Designing a minibinder for a phage tail terminator

The target is a tail terminator from an unclassified Caudoviricetes phage.

Target sequence: MTEYDPRMSLKHNPQPKMERGLYLANIESVDATTSSSGTPMARFRFRLSHSPMEGLPYTYLWRVPLVATDIQKLTQVNRALGLPTPSLPRLLSGEDKLDTSLYLGNPALIHLKPEIYQGKWRSIITEVRPTSQAIALKAITHTFGEDIEL

Starting binder: SLPSAKAILEFVKKLSPKDYRKVMKNMGKELVKEGLLDEEDAEIISSMSLDSEKGFKLVMRYIDYYYQ

Structure prediction before any mutation:
Amino acid sequence: MTEYDPRMSLKHNPQPKMERGLYLANIESVDATTSSSGTPMARFRFRLSHSPMEGLPYTYLWRVPLVATDIQKLTQVNRALGLPTPSLPRLLSGEDKLDTSLYLGNPALIHLKPEIYQGKWRSIITEVRPTSQAIALKAITHTFGEDIEL
Amino acid sequence: SLPSAKAILEFVKKLSPKDYRKVMKNMGKELVKEGLLDEEDAEIISSMSLDSEKGFKLVMRYIDYYYQ
Repeated sequence: MTEYDPRMSLKHNPQPKMERGLYLANIESVDATTSSSGTPMARFRFRLSHSPMEGLPYTYLWRVPLVATDIQKLTQVNRALGLPTPSLPRLLSGEDKLDTSLYLGNPALIHLKPEIYQGKWRSIITEVRPTSQAIALKAITHTFGEDIEL
Repeated sequence: SLPSAKAILEFVKKLSPKDYRKVMKNMGKELVKEGLLDEEDAEIISSMSLDSEKGFKLVMRYIDYYYQ
């Protein structure tokens, strides 16, 4: 085996190229941020549940604008976790705050797509989908009611 | 937060054959809603093993690894 150190490669290519496809991941963190134009944002960090190479951090960001005209990215996360469709007017008004405890640690499928950015390969999240756990819970609650405890 | 895969499988293991069949039927419906199966394939899922934890586990694995 070649004595290749992938951590050395990360200094020059900070994120390894991942093949296009769906990957099982967990939400590691959710942070409030602001875009360069002043748009309020939530930044979801997904960590792959199974690392392709030992010792490498396989995390990917899903940056969600918190504006009424662009709710799709937050809706994908909420749908993946079985959460209700978000009310952006209430979030923006301060009546509802994004409760990060609803997201942290929960699994989702993320679709990764390789792209070239500034002459280098990277992989970005293009879609967030529910896992088998979320779908199974929906089936069970549809059968037995929303109050079922597992 | 979402229940673990283990908790889900333990719950399903305890179901009567009739209740298991209802859950599998609703599982098929949810898969169609998510665009992961068409209606014909969902019918196959609905008619699989009636009370097999193994059958439910296989469907869960299919969902998570469909494109990998």

Every structure and change in binding described here is a computed prediction, not an experimental observation.

Where Leu2Phe is made in the starting binder, our reference, predicted affinity slips. Leu2 sits in the binder's N-terminal loop, against the target's Leu81, Pro107 and Ala134. Phenylalanine reaches the same residues, but the backbone hydrogen bond to the target's Asn106 disappears. A rigid ring may fit this spot less comfortably than a branched aliphatic side chain.

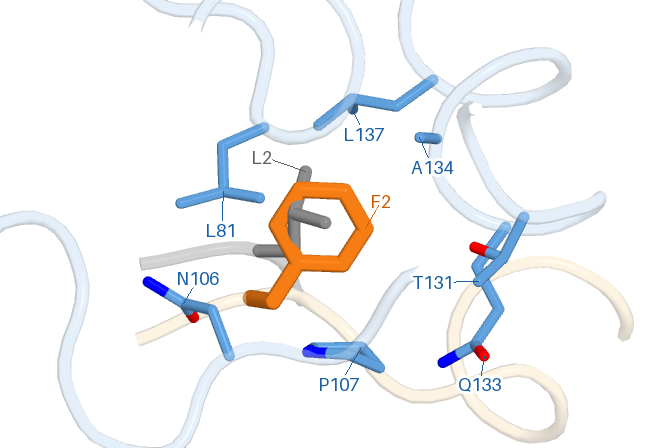
Leu2Phe near the target's Leu81, Asn106, Pro107 and Ala134, with the old side chain in gray, the new one in orange and target residues in blue. Only one of the repeated predictions is pictured each time, with dashes for its possible hydrogen bonds; some don't hold up in repeat predictions, and the text doesn't count them.

Following Asp64Gly, the modelled complex is less stable. Asp64, in the binder's fourth helix, hydrogen bonds to the target's Ser132, including its backbone. That serine begins a helix, where exposed backbone NH groups are natural partners for a carboxylate. Glycine cannot supply one and only grazes the serine, which probably explains the loss.

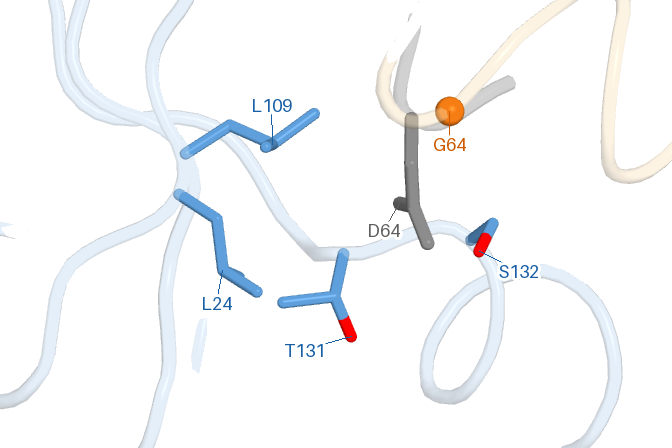
Asp64Gly beside the target's Thr131 and Ser132.

In the event of Pro3Trp, predicted affinity decreases. Pro3, in the N-terminal loop, rests against the target's Leu137 and Leu150 and makes a backbone hydrogen bond to Gln133. Tryptophan keeps all this and extends to Ile140, Ile148 and Glu149, but the neighboring binder residue, Leu2, loses its hydrogen bond. Proline's stiffening of the loop may be worth more than the added surface.

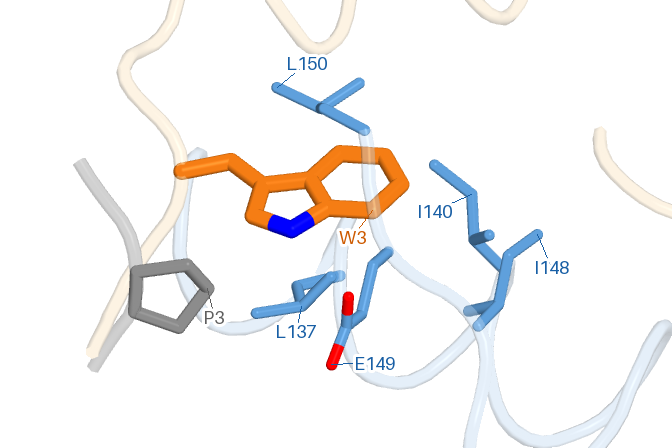
Pro3Trp among the target's Leu137, Ile140, Ile148, Glu149 and Leu150.

Where Met60Gly is made, predicted affinity falls steeply. Met60 lies in the fourth helix, against the target's Ser132 and Gln133. With glycine there, the binder can no longer be placed on the target with any certainty. Removing the long side chain probably leaves a gap, and glycine may also weaken the helix that carries the binder's Asp64.

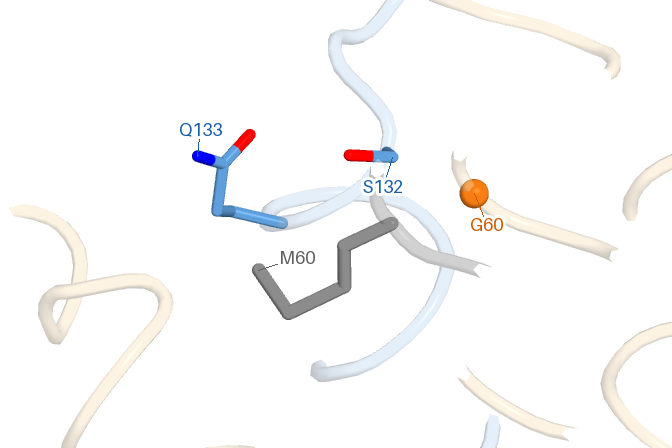
Met60Gly next to the target's Ser132 and Gln133.

Following Asp64Tyr, the complex is expected to be much less stable. The hydrogen bonds to the target's Ser132 vanish, and tyrosine finds no lasting partner. The binder's Leu2 and Pro3 also lose their backbone hydrogen bonds, and its Phe56 leaves the target's Ala136. Such scattered losses suggest that the bulky ring disturbs how the whole binder sits.

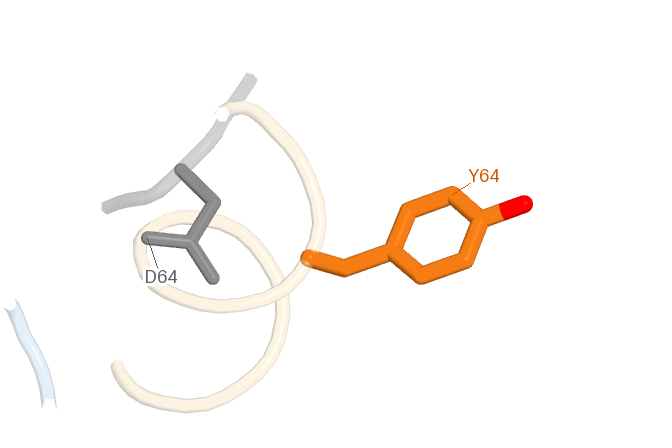
Asp64Tyr, with the old binder laid onto the new pose and no target residue near enough to draw.

In the event of Leu15Val/Asp64Phe, affinity will probably decrease. In the loop after the binder's first helix, valine touches the target's Phe144 just as leucine does. Phe64 gives up the hydrogen bonds to the target's Ser132 and leans on Gln133, while the binder's Tyr67 picks up the target's Leu109. The earlier designs make losing Asp64 the likelier cause, though this pair cannot separate the two effects.

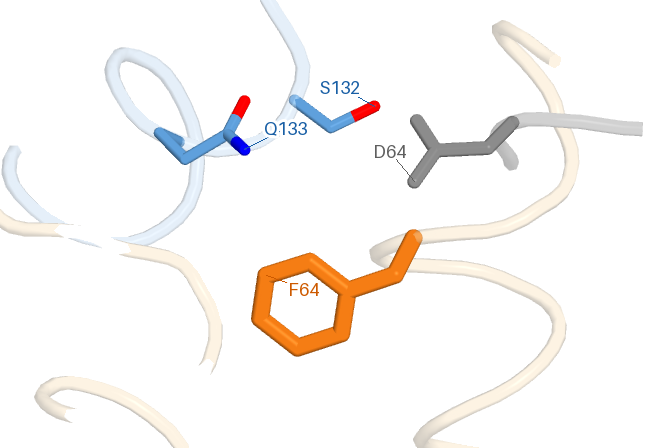
Asp64Phe near the target's Ser132 and Gln133, with the old binder laid onto the new pose.

Where Asp19Lys is made, computed affinity drops. Position 19, in the binder's second helix, touches the target's Phe144 with either side chain. Nearby, the binder's Val23 trades Phe144 for the target's Ile140. Neither the aspartate nor the lysine forms a salt bridge with the target, and the contacts offer no clear reason for the decline.

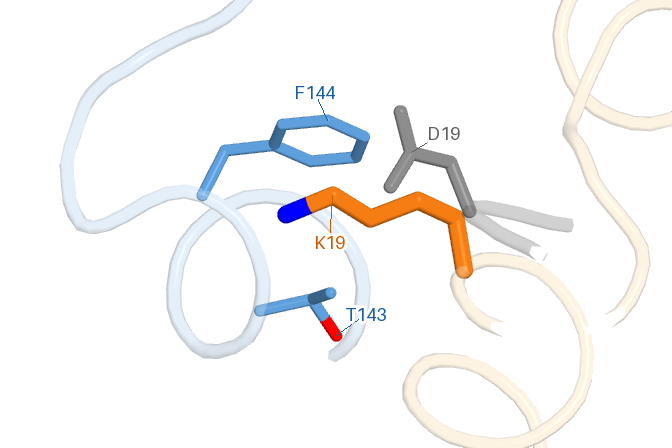
Asp19Lys beside the target's Thr143 and Phe144.

Following Leu2Val, the modelled complex is about equally stable. The shorter valine lets go of the target's Leu81 and Pro107, keeps Ala134 and adds Gln133. The backbone hydrogen bonds from binder positions 2 and 3 both disappear at no evident cost, so their loss alone is a weak explanation for the earlier declines. With nothing gained, the starting binder remains the reference.

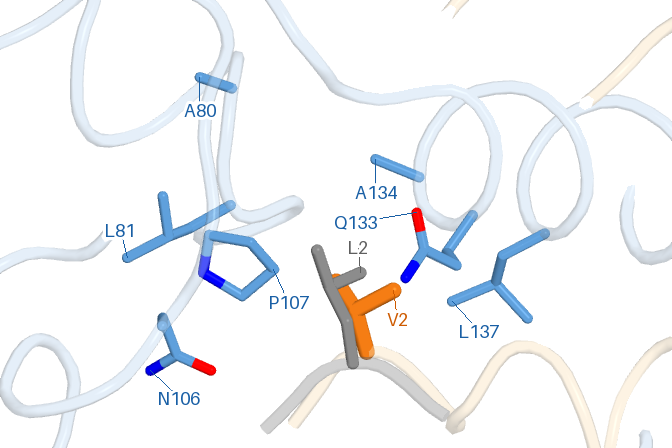
Leu2Val near the target's Leu81, Pro107, Gln133 and Ala134.

In the event of Ala5Gln/Asn26Gly, affinity is predicted to increase. Ala5, in the first helix, rests on the target's Gln133, which the new glutamine only brushes. Asn26, in the second helix, contacts the target's Ala139 and His142 and hydrogen bonds to Thr143, whereas glycine merely skims Ala139. The binder's Val23 gains the target's Ile140, and its Glu34 loses Ile135.

These contacts do not readily explain the gain. Trimming position 26 might let the second helix settle more comfortably, but neither substitution is tested alone. Both are carried forward in the new reference.

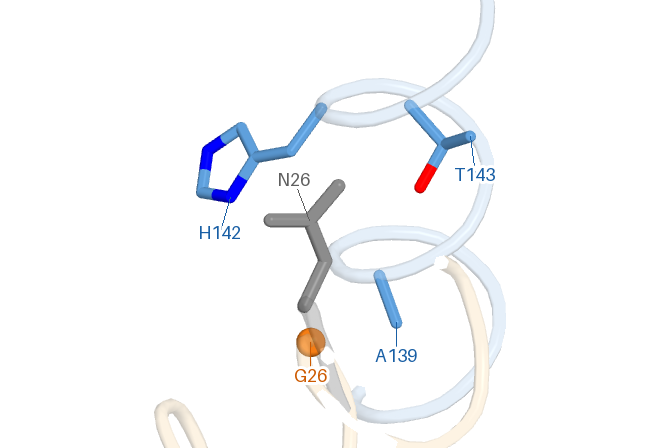
Asn26Gly facing the target's Ala139, His142 and Thr143.

Where Leu2Thr is made in this new reference, predicted affinity slips. Threonine touches only the target's Gln133, giving up Leu81, Pro107, Ala134 and the backbone hydrogen bond to Asn106. The binder's Tyr65 also parts from the target's Leu24. The similarly shaped valine is tolerated in the starting binder, which suggests that a polar hydroxyl suits this largely nonpolar patch poorly.

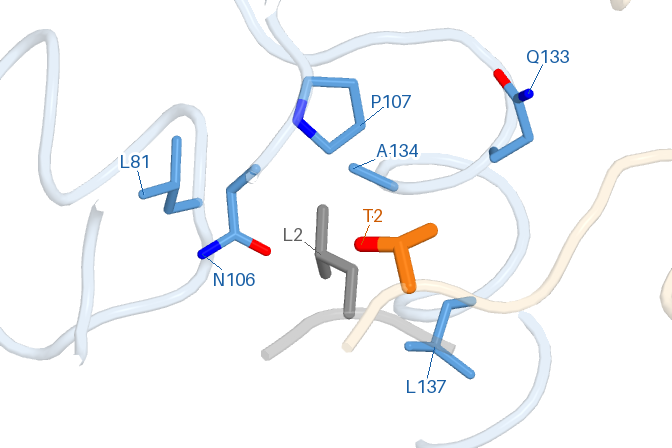
Leu2Thr near the target's Leu81, Pro107, Gln133 and Ala134.

Following Met60Gly, now made alongside the binder's Gln5 and Gly26, the complex is predicted to be far less stable. Once again, removing the methionine that lies against the target's Ser132 and Gln133 leaves no trustworthy binding arrangement. The same result in both backgrounds supports a real structural role for this side chain within the model.

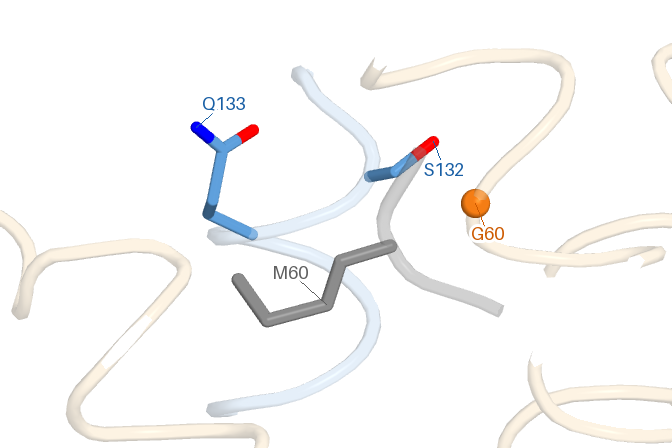
Met60Gly in the updated reference, beside the target's Ser132 and Gln133.

In the event of Pro3His/Asp64Gln, expected affinity decreases sharply. The binder has no dependable modelled position, so the new contacts cannot be read. Histidine removes the proline that sits against the target's Leu137 and Leu150. Glutamine can still hydrogen bond, but it is longer than aspartate and lacks the charge that seems to suit the target's Ser132. Either substitution, or both, could be responsible.

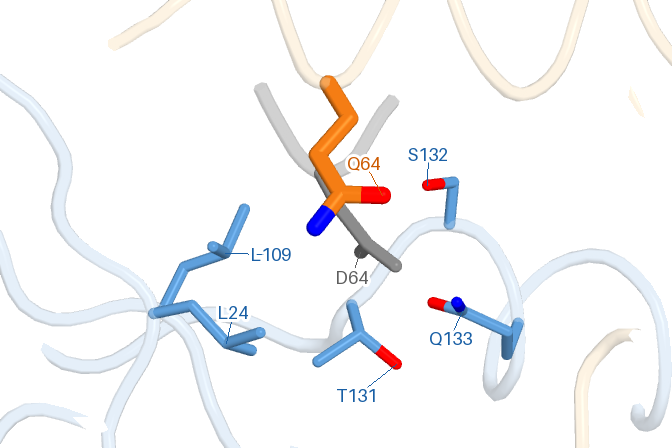
Asp64Gln near the target's Thr131, Ser132 and Gln133.

Where Leu31Met/Glu34Leu is made in the second helix, computed affinity declines. Leu31 lies against the target's Ile135, while methionine holds no consistent contact. Glu34 forms salt bridges with the target's Arg79 and Lys138 and touches Pro130. Leucine exchanges these for contact with Ile135 and a backbone hydrogen bond to Arg129.

The binder's Glu30 takes over the salt bridge to Lys138, but its Val23 and Tyr65 lose the target's Phe144 and Leu24, respectively. Poorer packing may outweigh the gains, although the cost cannot be assigned to either substitution.

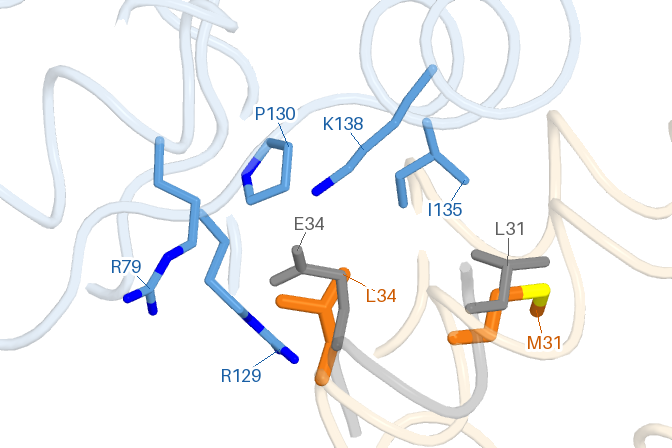
Leu31Met/Glu34Leu near the target's Arg79, Arg129, Pro130, Ile135 and Lys138.

Following Lys33Leu, the predicted stability of the complex is essentially unchanged. Both side chains, late in the second helix, make only glancing contact with the target's Arg79. A residue so peripheral apparently can be charged or nonpolar with little effect. The reference keeps its lysine.

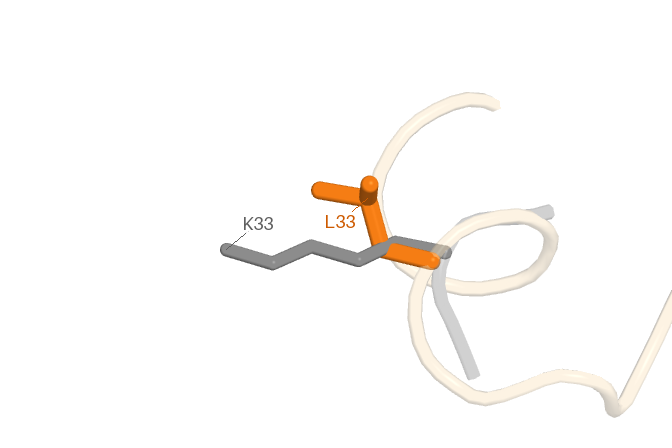
Lys33Leu, with no target residue close enough to be shown.

In the event of Glu34Trp, affinity will probably increase. Tryptophan surrenders glutamate's salt bridges to the target's Arg79 and Lys138, but lies against Arg79, Arg129 and Pro130, and its backbone hydrogen bonds to Arg129. The binder's Glu30 again pairs with Lys138.

That hydrogen bond and replacement salt bridge also appear in Leu31Met/Glu34Leu, so they are not enough to guarantee a gain. The difference may be the broad indole ring, well suited to arginine and proline surfaces, or the retention of the binder's Leu31. Trp34 joins the reference.

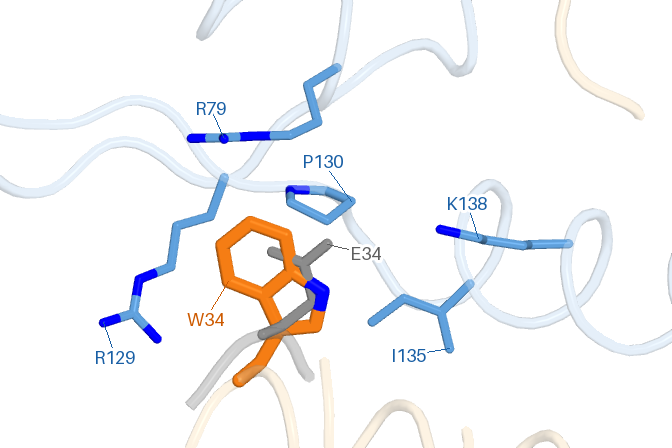
Glu34Trp among the target's Arg79, Arg129, Pro130 and Lys138.

Where Phe56Tyr is made, predicted affinity plunges. Both rings, projecting from the fourth helix, touch the target's Ala136. With tyrosine, the binder's Gln5 gains contact with the target's Gln133, but its Met60 loses that residue, its Leu2 loses Pro107 and its Val23 loses Phe144. The added hydroxyl may be hard to accommodate in a snug, nonpolar space, nudging the interface out of alignment.

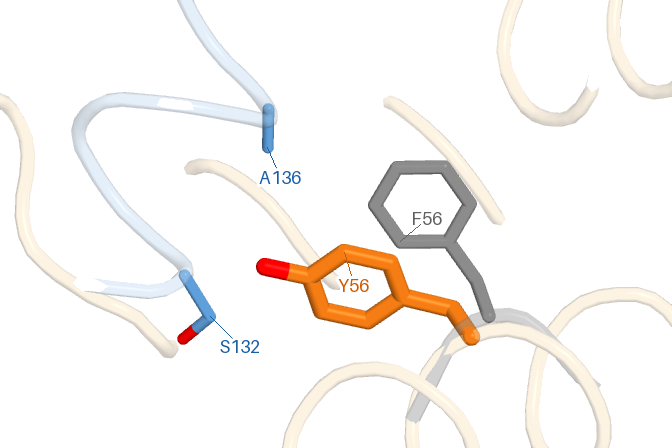
Phe56Tyr beside the target's Ser132 and Ala136.

The best design overall is the starting binder with Ala5Gln/Asn26Gly/Glu34Trp. It is predicted to bind far better than the start, and its interface is modelled with confidence.

Final binder: SLPSQKAILEFVKKLSPKDYRKVMKGMGKELVKWGLLDEEDAEIISSMSLDSEKGFKLVMRYIDYYYQ

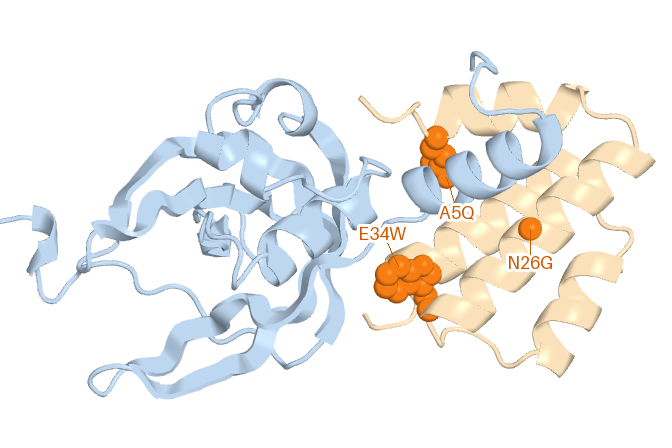
The final complex, with the target in pale blue, the binder in pale orange and the substituted positions as orange spheres.

The predictions favor a binder that covers the target's helix from Ser132 to Phe144 with mostly nonpolar side chains. The binder's Ile8, Phe11, Leu15, Val23, Met27 and Ile63 supply much of that cover, though these designs barely test them. The strongest preferences lie in the fourth helix: phenylalanine at 56 against the target's Ala136, methionine at 60 over Ser132 and Gln133, and aspartate at 64 to hydrogen bond with Ser132.

Toward the edges, the predictions favor an aliphatic leucine or valine at binder position 2, proline at 3 and aspartate over lysine at 19. They also favor tryptophan at 34 against the target's Arg79, Arg129 and Pro130, with the binder's Glu30 available to pair with Lys138. Gln5 and Gly26 are supported only as a pair, and position 33 accepts lysine or leucine.

The changes to avoid, by these predictions, are adding a hydroxyl at 56, stripping the side chain from 60, replacing the aspartate at 64, putting threonine at 2, and crowding the N-terminal loop with large aromatic rings.